Student: This site mixes an exposed strand edge and hydrophobic side chains with scattered charges. How does a binder satisfy all three? The target is a type IV Mrr restriction endonuclease domain-containing protein from the TACK group.

Target sequence: MSCKDANGESVIVQYKRYTSQKVSSPEIQKFIGMMITEYKAKKGIYITTTDFTKPARELAIKHGIELWNGAKIAKLLIEQRKKMQREKSFKPSNLSS

Starting 94-residue minibinder: ESIFEEIEKILKKFYKELKSGDPTKKITFKLKDPDDPDKEIEVTIIVFKKDDSIYAKFRSNDGSKKMIVEFEKDTDPEIFALLIIRTIKKFFFQ

Computed backbone of the complex, before any changes:
Amino acid sequence: MSCKDANGESVIVQYKRYTSQKVSSPEIQKFIGMMITEYKAKKGIYITTTDFTKPARELAIKHGIELWNGAKIAKLLIEQRKKMQREKSFKPSNLSS
Amino acid sequence: ESIFEEIEKILKKFYKELKSGDPTKKITFKLKDPDDPDKEIEVTIIVFKKDDSIYAKFRSNDGSKKMIVEFEKDTDPEIFALLIIRTIKKFFFQ
Repeated sequence: MSCKDANGESVIVQYKRYTSQKVSSPEIQKFIGMMITEYKAKKGIYITTTDFTKPARELAIKHGIELWNGAKIAKLLIEQRKKMQREKSFKPSNLSS
Repeated sequence: ESIFEEIEKILKKFYKELKSGDPTKKITFKLKDPDDPDKEIEVTIIVFKKDDSIYAKFRSNDGSKKMIVEFEKDTDPEIFALLIIRTIKKFFFQ
């Protein structure tokens, strides 16, 4: 059994905010270059407030890059806000339950 | 878990402090090691500005886990903290 977990998992994440523009394949190419050269990361997530073009998605799949679009961010925000509301309103109800 | 929710609040505070002029902010805390449940690992998040970007670096003290997240300087504080924590949890602590 080989063990490589001690050398670590390196991950790079980039967040780009756009108003209407979709992320294109040249932007994913730049991200891949940064992963390899600057950080030696084997894993990456590219995150945007909008969406990705089909060529960008195809390039990301080829390189194992995970893509999060605006819908994903919105879903995560809603989940976080629901947790925060429960914590704020949560008083000694733990005592009865 | 609840430690990540506390760290999210701290990261929102750090983001505002960076925007007001602080050059870097750092927090160190302990988490249960996902590879060995009988052990804890010490982890550090460092946030700093460079050029027109804000960065968050995550690393464990044993070097086994590393992440860097790049944000534009006008990122919403809630999104800043959310994305840092959710990506750390996704890759290292599910």

Tutor: It lays its fourth strand along that edge and its second helix over the neighbouring surface. All structures and binding effects here come from evaluating modelled interfaces, not from measurement. Replacements are always in the binder, and the residues they touch are the target's.

Student: Glu70 hydrogen-bonds to Gln14, and Leu82 rests on Leu76, Leu77 and Gln80. With Glu70 to Lys and Leu82 to Gln, would binding suffer?

Tutor: Yes, predicted binding suffers greatly. The Gln14 bond and Leu76 contact vanish, and the helix loosens from Leu77. Either replacement could be responsible.

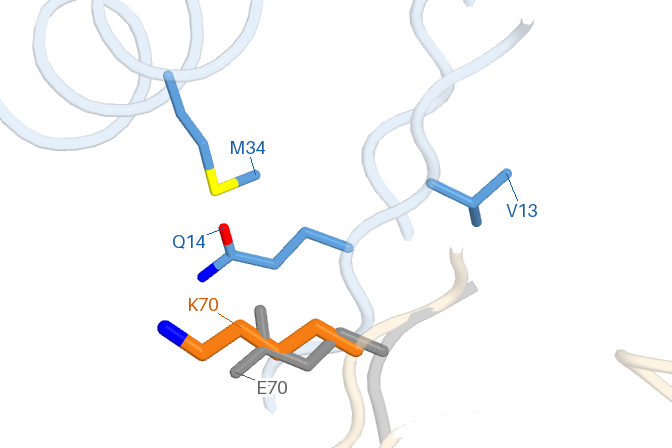
Glu70 to Lys near target Val13 and Gln14, with the old side chain gray, the new orange and the target blue. These views use one predicted model apiece and draw its polar contacts as dashes; only those that persist from model to model count as bonds in the text.

Student: What is your estimate for Ser53 to Phe with Ile68 to Leu? Ser53 has no steady contact, while Ile68 lies against Ile12 and Tyr39.

Tutor: Binding strengthens, by this estimate, so both carry forward. Phe53 only grazes Lys16 and Leu68 keeps the same partners, leaving the gain unexplained.

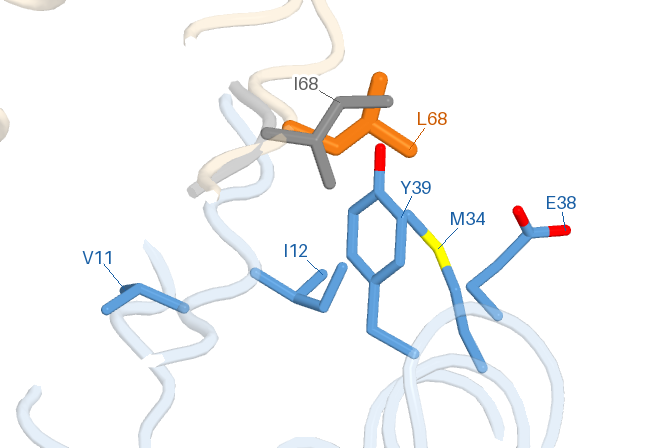
Ile68 to Leu beside target Ile12 and Tyr39.

Student: Glu1 is free of the target, and Lys90 pairs with Glu66. I claim Glu1 to Asp with Lys90 to Glu binds about as well as the best design so far.

Tutor: False; predicted binding is worse. Glu90 finds Lys72 but faces the like-charged Glu66, probably a poor trade.

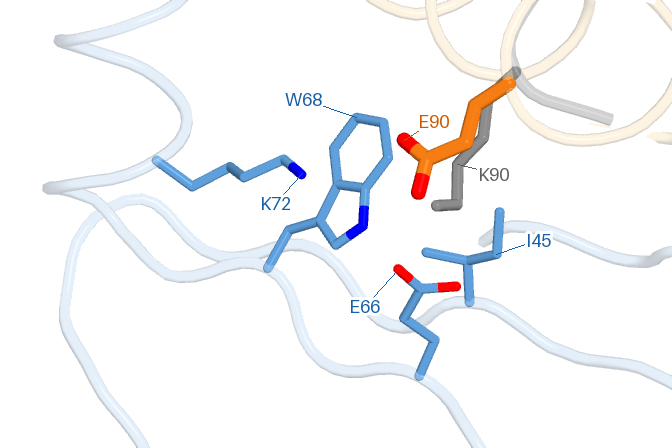
Lys90 to Glu near target Glu66 and Lys72.

Student: Val69 touches Val13, and Phe91 covers Val11, Lys43 and Ile45. Before I order Val69 to Ile with Phe91 to Glu, do they hurt?

Tutor: No, they are predicted to help, and both join the best design so far. Ile69 still touches Val13. Glu91 keeps those three partners and forms a salt bridge with Lys43, which may outweigh its closeness to Glu66.

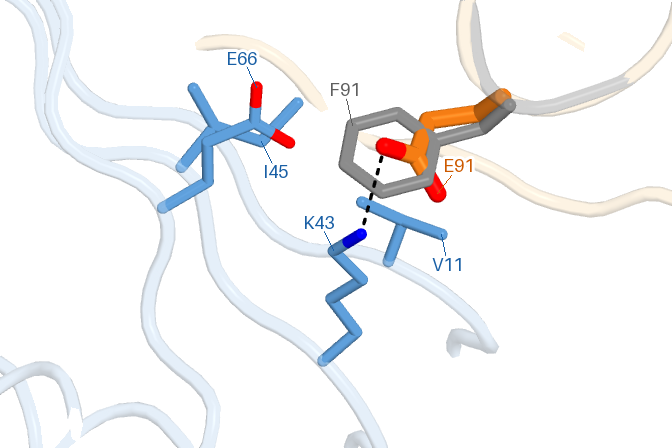
Phe91 to Glu among target Val11, Lys43, Ile45 and Glu66, with the old binder laid onto the new pose.

Student: Summarise the consequence of Ile79 to Phe with Lys90 to Trp. Ile79 sits against Tyr15 and Leu77, and Lys90 pairs with Glu66.

Tutor: Greatly reduced predicted binding, with no reliable placement of the binder. Crowding by the rings or loss of the charge pair could explain it.

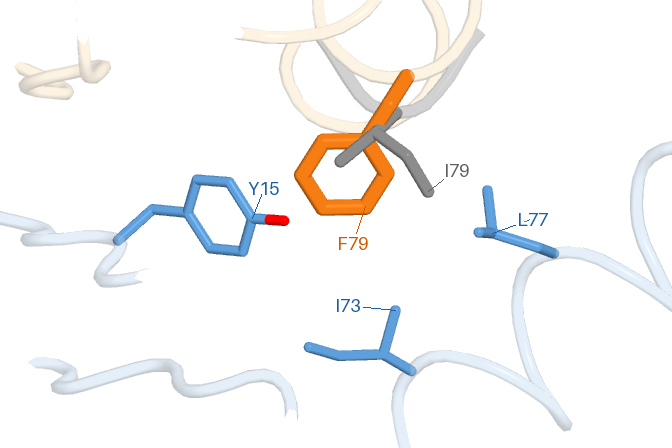
Ile79 to Phe near target Tyr15 and Leu77.

Student: Glu6 makes no contact, and Leu68 touches Ile12 and Tyr39. True or false: Glu6 to Asp with Leu68 to Tyr boosts affinity?

Tutor: False; predicted affinity falls. Tyr68 keeps both partners and adds Ser10, so the contacts offer no clear reason.

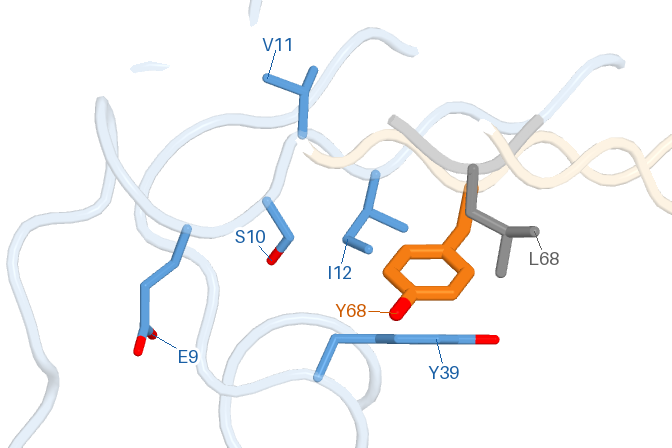
Leu68 to Tyr near target Ser10, Ile12 and Tyr39.

Student: Would binding suffer with that same Leu68 to Arg, plus Thr87 to Ile? Thr87 meets Val13, Ile45 and Trp68.

Tutor: Yes, in the prediction it does. Arg68 hydrogen-bonds to Tyr39 but leaves Ile12, while Ile87 leaves Ile45. Lost hydrophobic packing is a plausible cause.

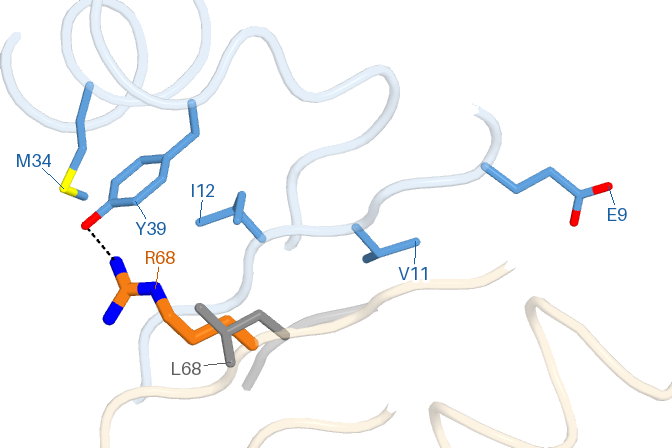
Leu68 to Arg near target Ile12 and Tyr39.

Student: Your estimate for Glu6 to Pro with Lys12 to Met? Only Lys12 reaches the target, brushing Gln80.

Tutor: Binding is preserved, by this estimate. Neither new residue makes steady contact, so little seems at stake. The best design so far stands.

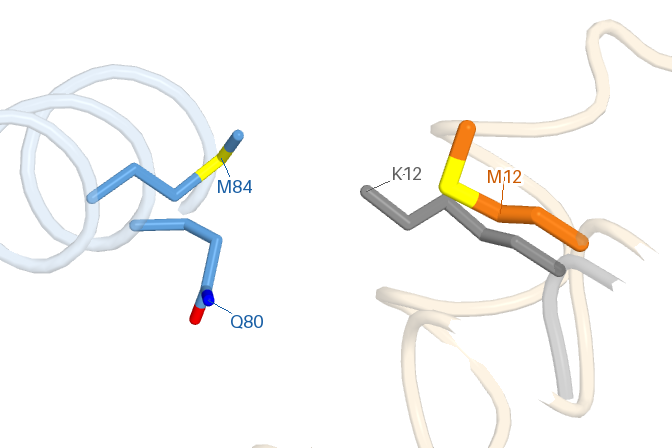
Lys12 to Met near target Gln80 and Met84.

Student: Leu68 covers Ile12 and Tyr39, and Leu82 covers Leu76, Leu77 and Gln80. I claim Leu68 to Glu with Leu82 to Phe binds about equally well.

Tutor: False; predicted binding is far worse. Glu68, like arginine, bonds to Tyr39 and abandons Ile12, suggesting that charge suits this spot poorly. Phe82 keeps its partners, though its bulk may contribute.

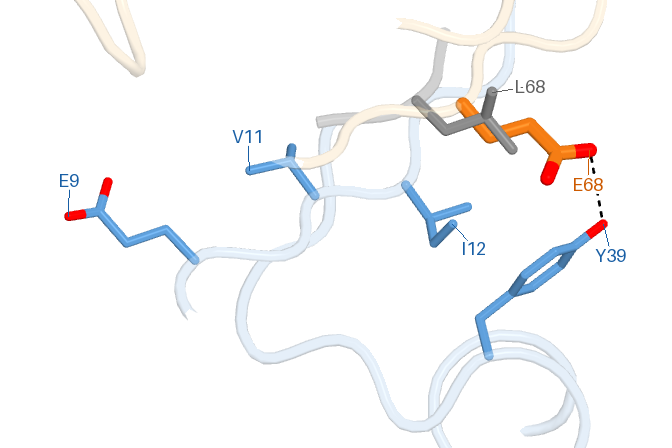
Leu68 to Glu near target Ile12 and Tyr39.

Student: Does Glu70 to Leu with Leu83 to Phe hurt? Glu70 bonds to Gln14 and the backbone of Val13 and Tyr15; Leu83 touches Tyr15, Ile47 and Trp68.

Tutor: Yes, predicted binding suffers badly. The binder shifts: Leu70 loses all those bonds and meets Ile12 and Tyr39, while Phe83 trades Tyr15 for Val13 and Ile45. Disrupted strand pairing probably matters, whichever replacement triggers it.

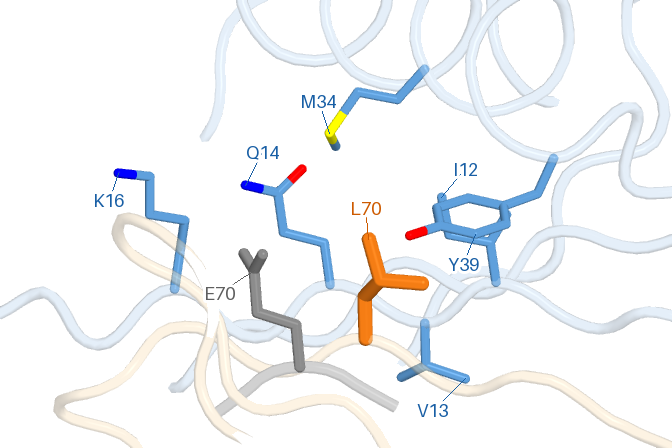
Glu70 to Leu near target Ile12, Gln14 and Tyr39.

Student: Summarise Glu6 to Gln with Glu91 to Phe. Glu6 touches nothing, and Glu91 pairs with Lys43.

Tutor: Sharply reduced binding is predicted. Phe91 still covers Val11, Lys43 and Ile45 but cannot form the salt bridge. With Gln6 off the interface, that loss is the likelier cause.

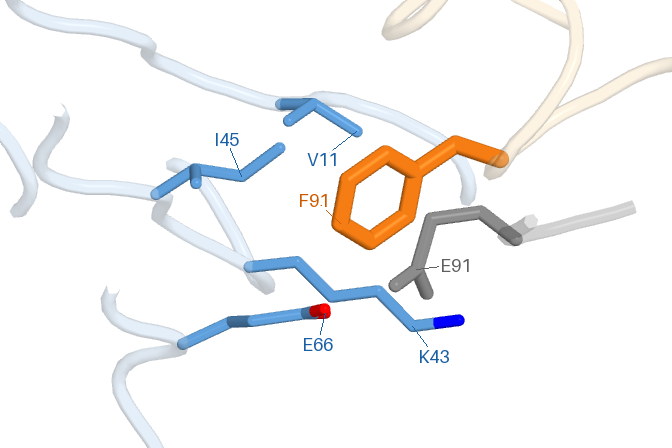
Glu91 to Phe beside target Val11, Lys43 and Ile45.

Student: Met67 contacts Val11 and Val13; Arg86 lies on Trp68 and Leu76 and pairs with Glu79. True or false: Met67 to Leu with Arg86 to Pro boosts affinity?

Tutor: False; predicted affinity plunges, and no dependable arrangement emerges. Proline may break the helix as well as removing the charge, though Leu67 could share the blame.

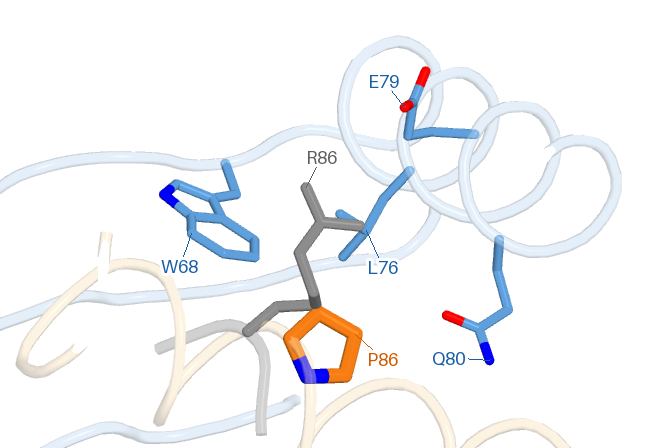
Arg86 to Pro near target Trp68, Leu76 and Glu79.

Student: Would binding suffer with Arg59 to Phe and Glu78 to Leu? Arg59 has no steady partner, while Glu78 touches Leu77 and pairs with Arg81.

Tutor: Yes, severely in the model. Leu78 keeps Leu77 but loses Arg81, and the binder's Arg86 loses its own salt bridge. These charge pairs probably steady the helix, although Phe59 might act indirectly.

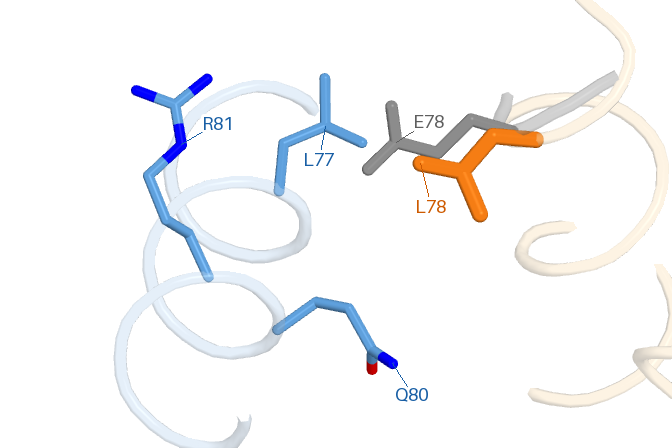
Glu78 to Leu near target Leu77 and Arg81.

Student: Your estimate for Ser2 to Pro with Lys66 to Arg? Ser2 is free, and Lys66 bonds to Val11 through its backbone.

Tutor: Predicted binding is preserved, and neither is kept. Arg66 adds a bond to the Gly8 backbone and retains the one to Val11, which needs no particular side chain.

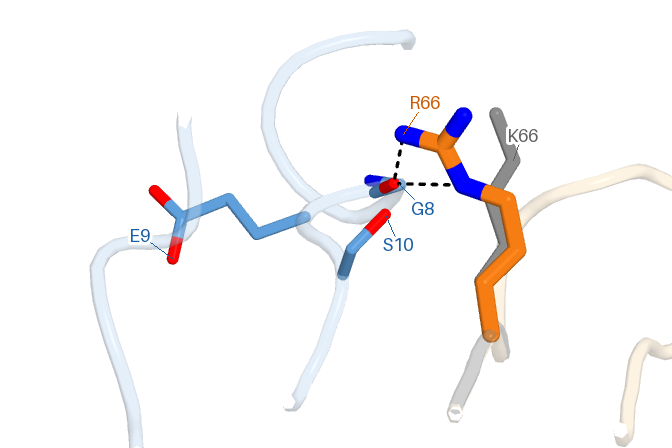
Lys66 to Arg near target Gly8, Glu9 and Ser10.

Student: The binder's Lys9 makes no contact, and Glu91 pairs with Lys43. I claim Lys9 to Glu with Glu91 to Phe leaves binding about equal.

Tutor: False; predicted binding is far worse. Phe91 also touches Glu66 here, but again lacks the salt bridge. Two large losses with different companion replacements point to position 91.

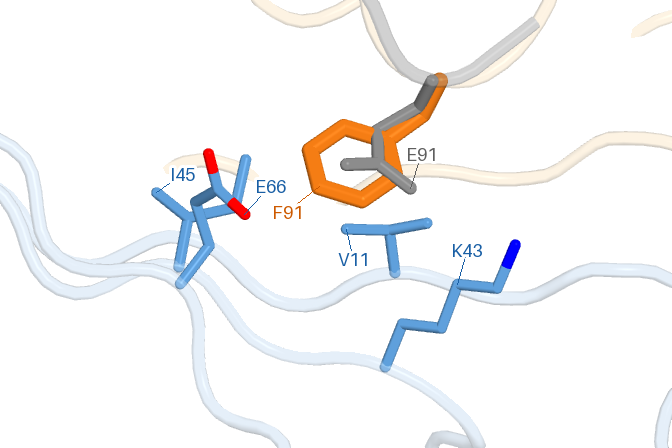
Glu91 to Phe near target Lys43 and Glu66.

Student: Does Lys66 to Thr with Thr87 to Leu hurt? Lys66 has its Val11 backbone bond, and Thr87 touches Val13, Ile45 and Trp68.

Tutor: No, the prediction is essentially neutral, so neither carries forward. Thr66 adds bonds to Glu9 and Ser10, and Leu87 adds Ile47, while the binder's Arg86 leaves Trp68. Gains and losses may cancel.

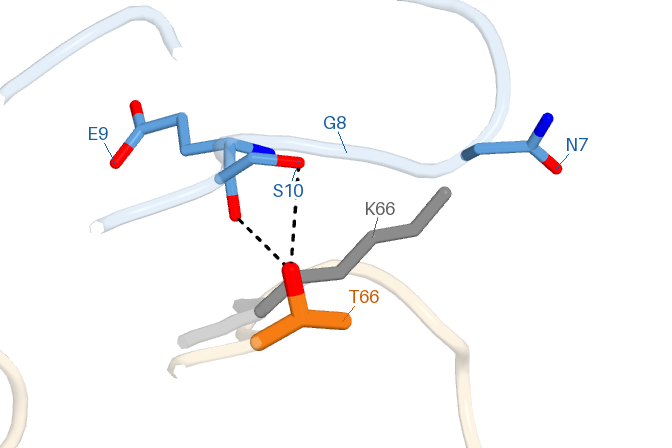
Lys66 to Thr near target Glu9 and Ser10.

Student: Summarise Lys9 to Arg with Glu91 to Asp, again changing a free residue and the partner of Lys43.

Tutor: Much reduced predicted binding, without a trustworthy docked position. Aspartate keeps the charge but is one carbon shorter, perhaps too short to pack and reach Lys43 together.

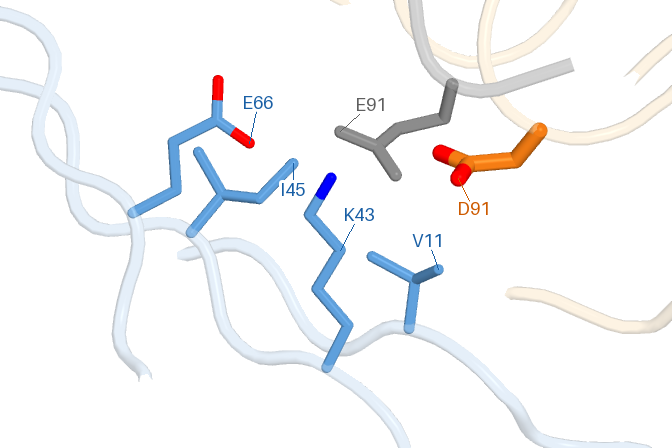
Glu91 to Asp near target Val11, Lys43 and Ile45.

Student: Ser2 touches nothing, and Arg86 meets Trp68, Leu76 and Glu79. True or false: Ser2 to Tyr with Arg86 to Leu boosts affinity?

Tutor: False; predicted affinity drops. Tyr2 reaches Glu87 and Leu86 keeps the packing, but the salt bridges to Glu79 and Arg81 disappear. Packing alone seems insufficient here.

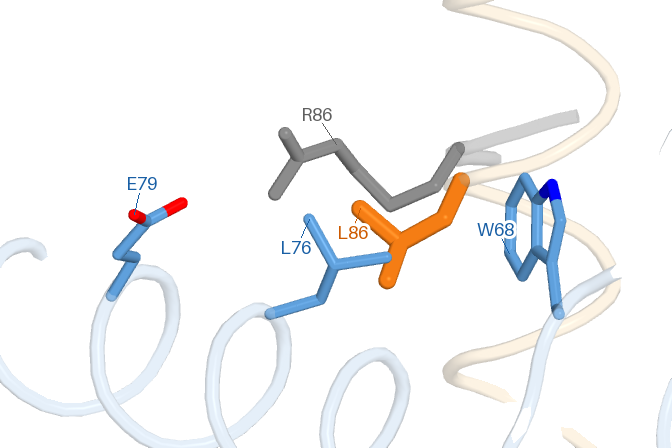
Arg86 to Leu near target Trp68, Leu76 and Glu79.

Student: Would binding suffer with Lys66 to Asn and Met67 to Tyr? Lys66 bonds to Val11, and Met67 lies over Val11 and Val13.

Tutor: Yes, greatly in the prediction, and the binder finds no convincing position. Since position 66 tolerates other residues, I suspect the bulky Tyr67.

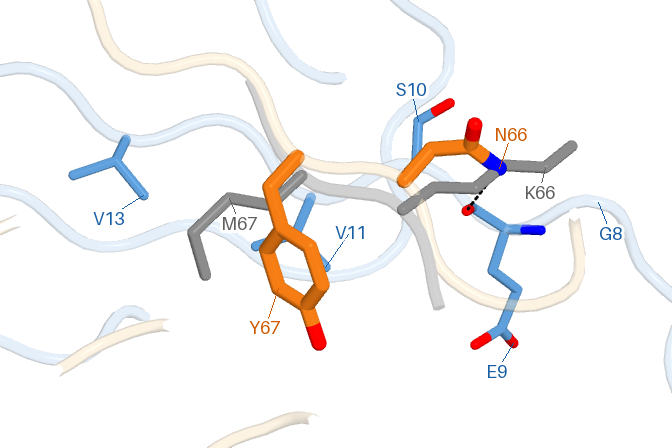
Lys66 to Asn and Met67 to Tyr near target Glu9, Val11 and Val13.

Student: Which design is best overall, and what does this target want?

Tutor: The best carries Ser53 to Phe, Ile68 to Leu, Val69 to Ile and Phe91 to Glu. Its modelled interface is confident, and its predicted binding far exceeds that of the start.

Final sequence: ESIFEEIEKILKKFYKELKSGDPTKKITFKLKDPDDPDKEIEVTIIVFKKDDFIYAKFRSNDGSKKMLIEFEKDTDPEIFALLIIRTIKKEFFQ

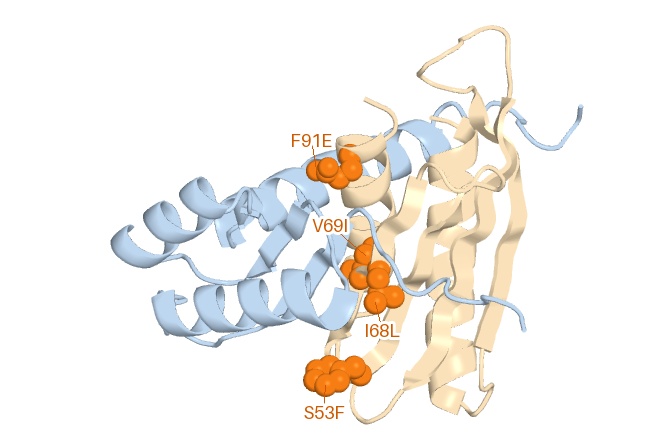
The final complex, with the target pale blue, the binder pale orange and changed side chains as orange spheres.

Tutor: The predictions favor a binder strand paired with the target's Val11, Val13 and Tyr15, with flexible Met67, aliphatic Leu68 and Ile69, and Glu70 bonding to the target's Gln14. On the helix, they favor aliphatic residues at 79, 82 and 83 against the target's Tyr15, Ile47, Trp68, Leu76 and Leu77. Around these they favor matched charges, binder to target: Glu78 to Arg81, Arg86 to Glu79, Lys90 to Glu66 and, best supported, Glu91 to Lys43.

Binder positions 2, 6, 12 and 66 look more tolerant. Because replacements come in pairs, individual attributions remain inferences, but the predictions argue against charge at 68, aromatic rings at 67, 68, 79, 82 or 83, proline in the contact helix, and removing or shortening the acid at 91.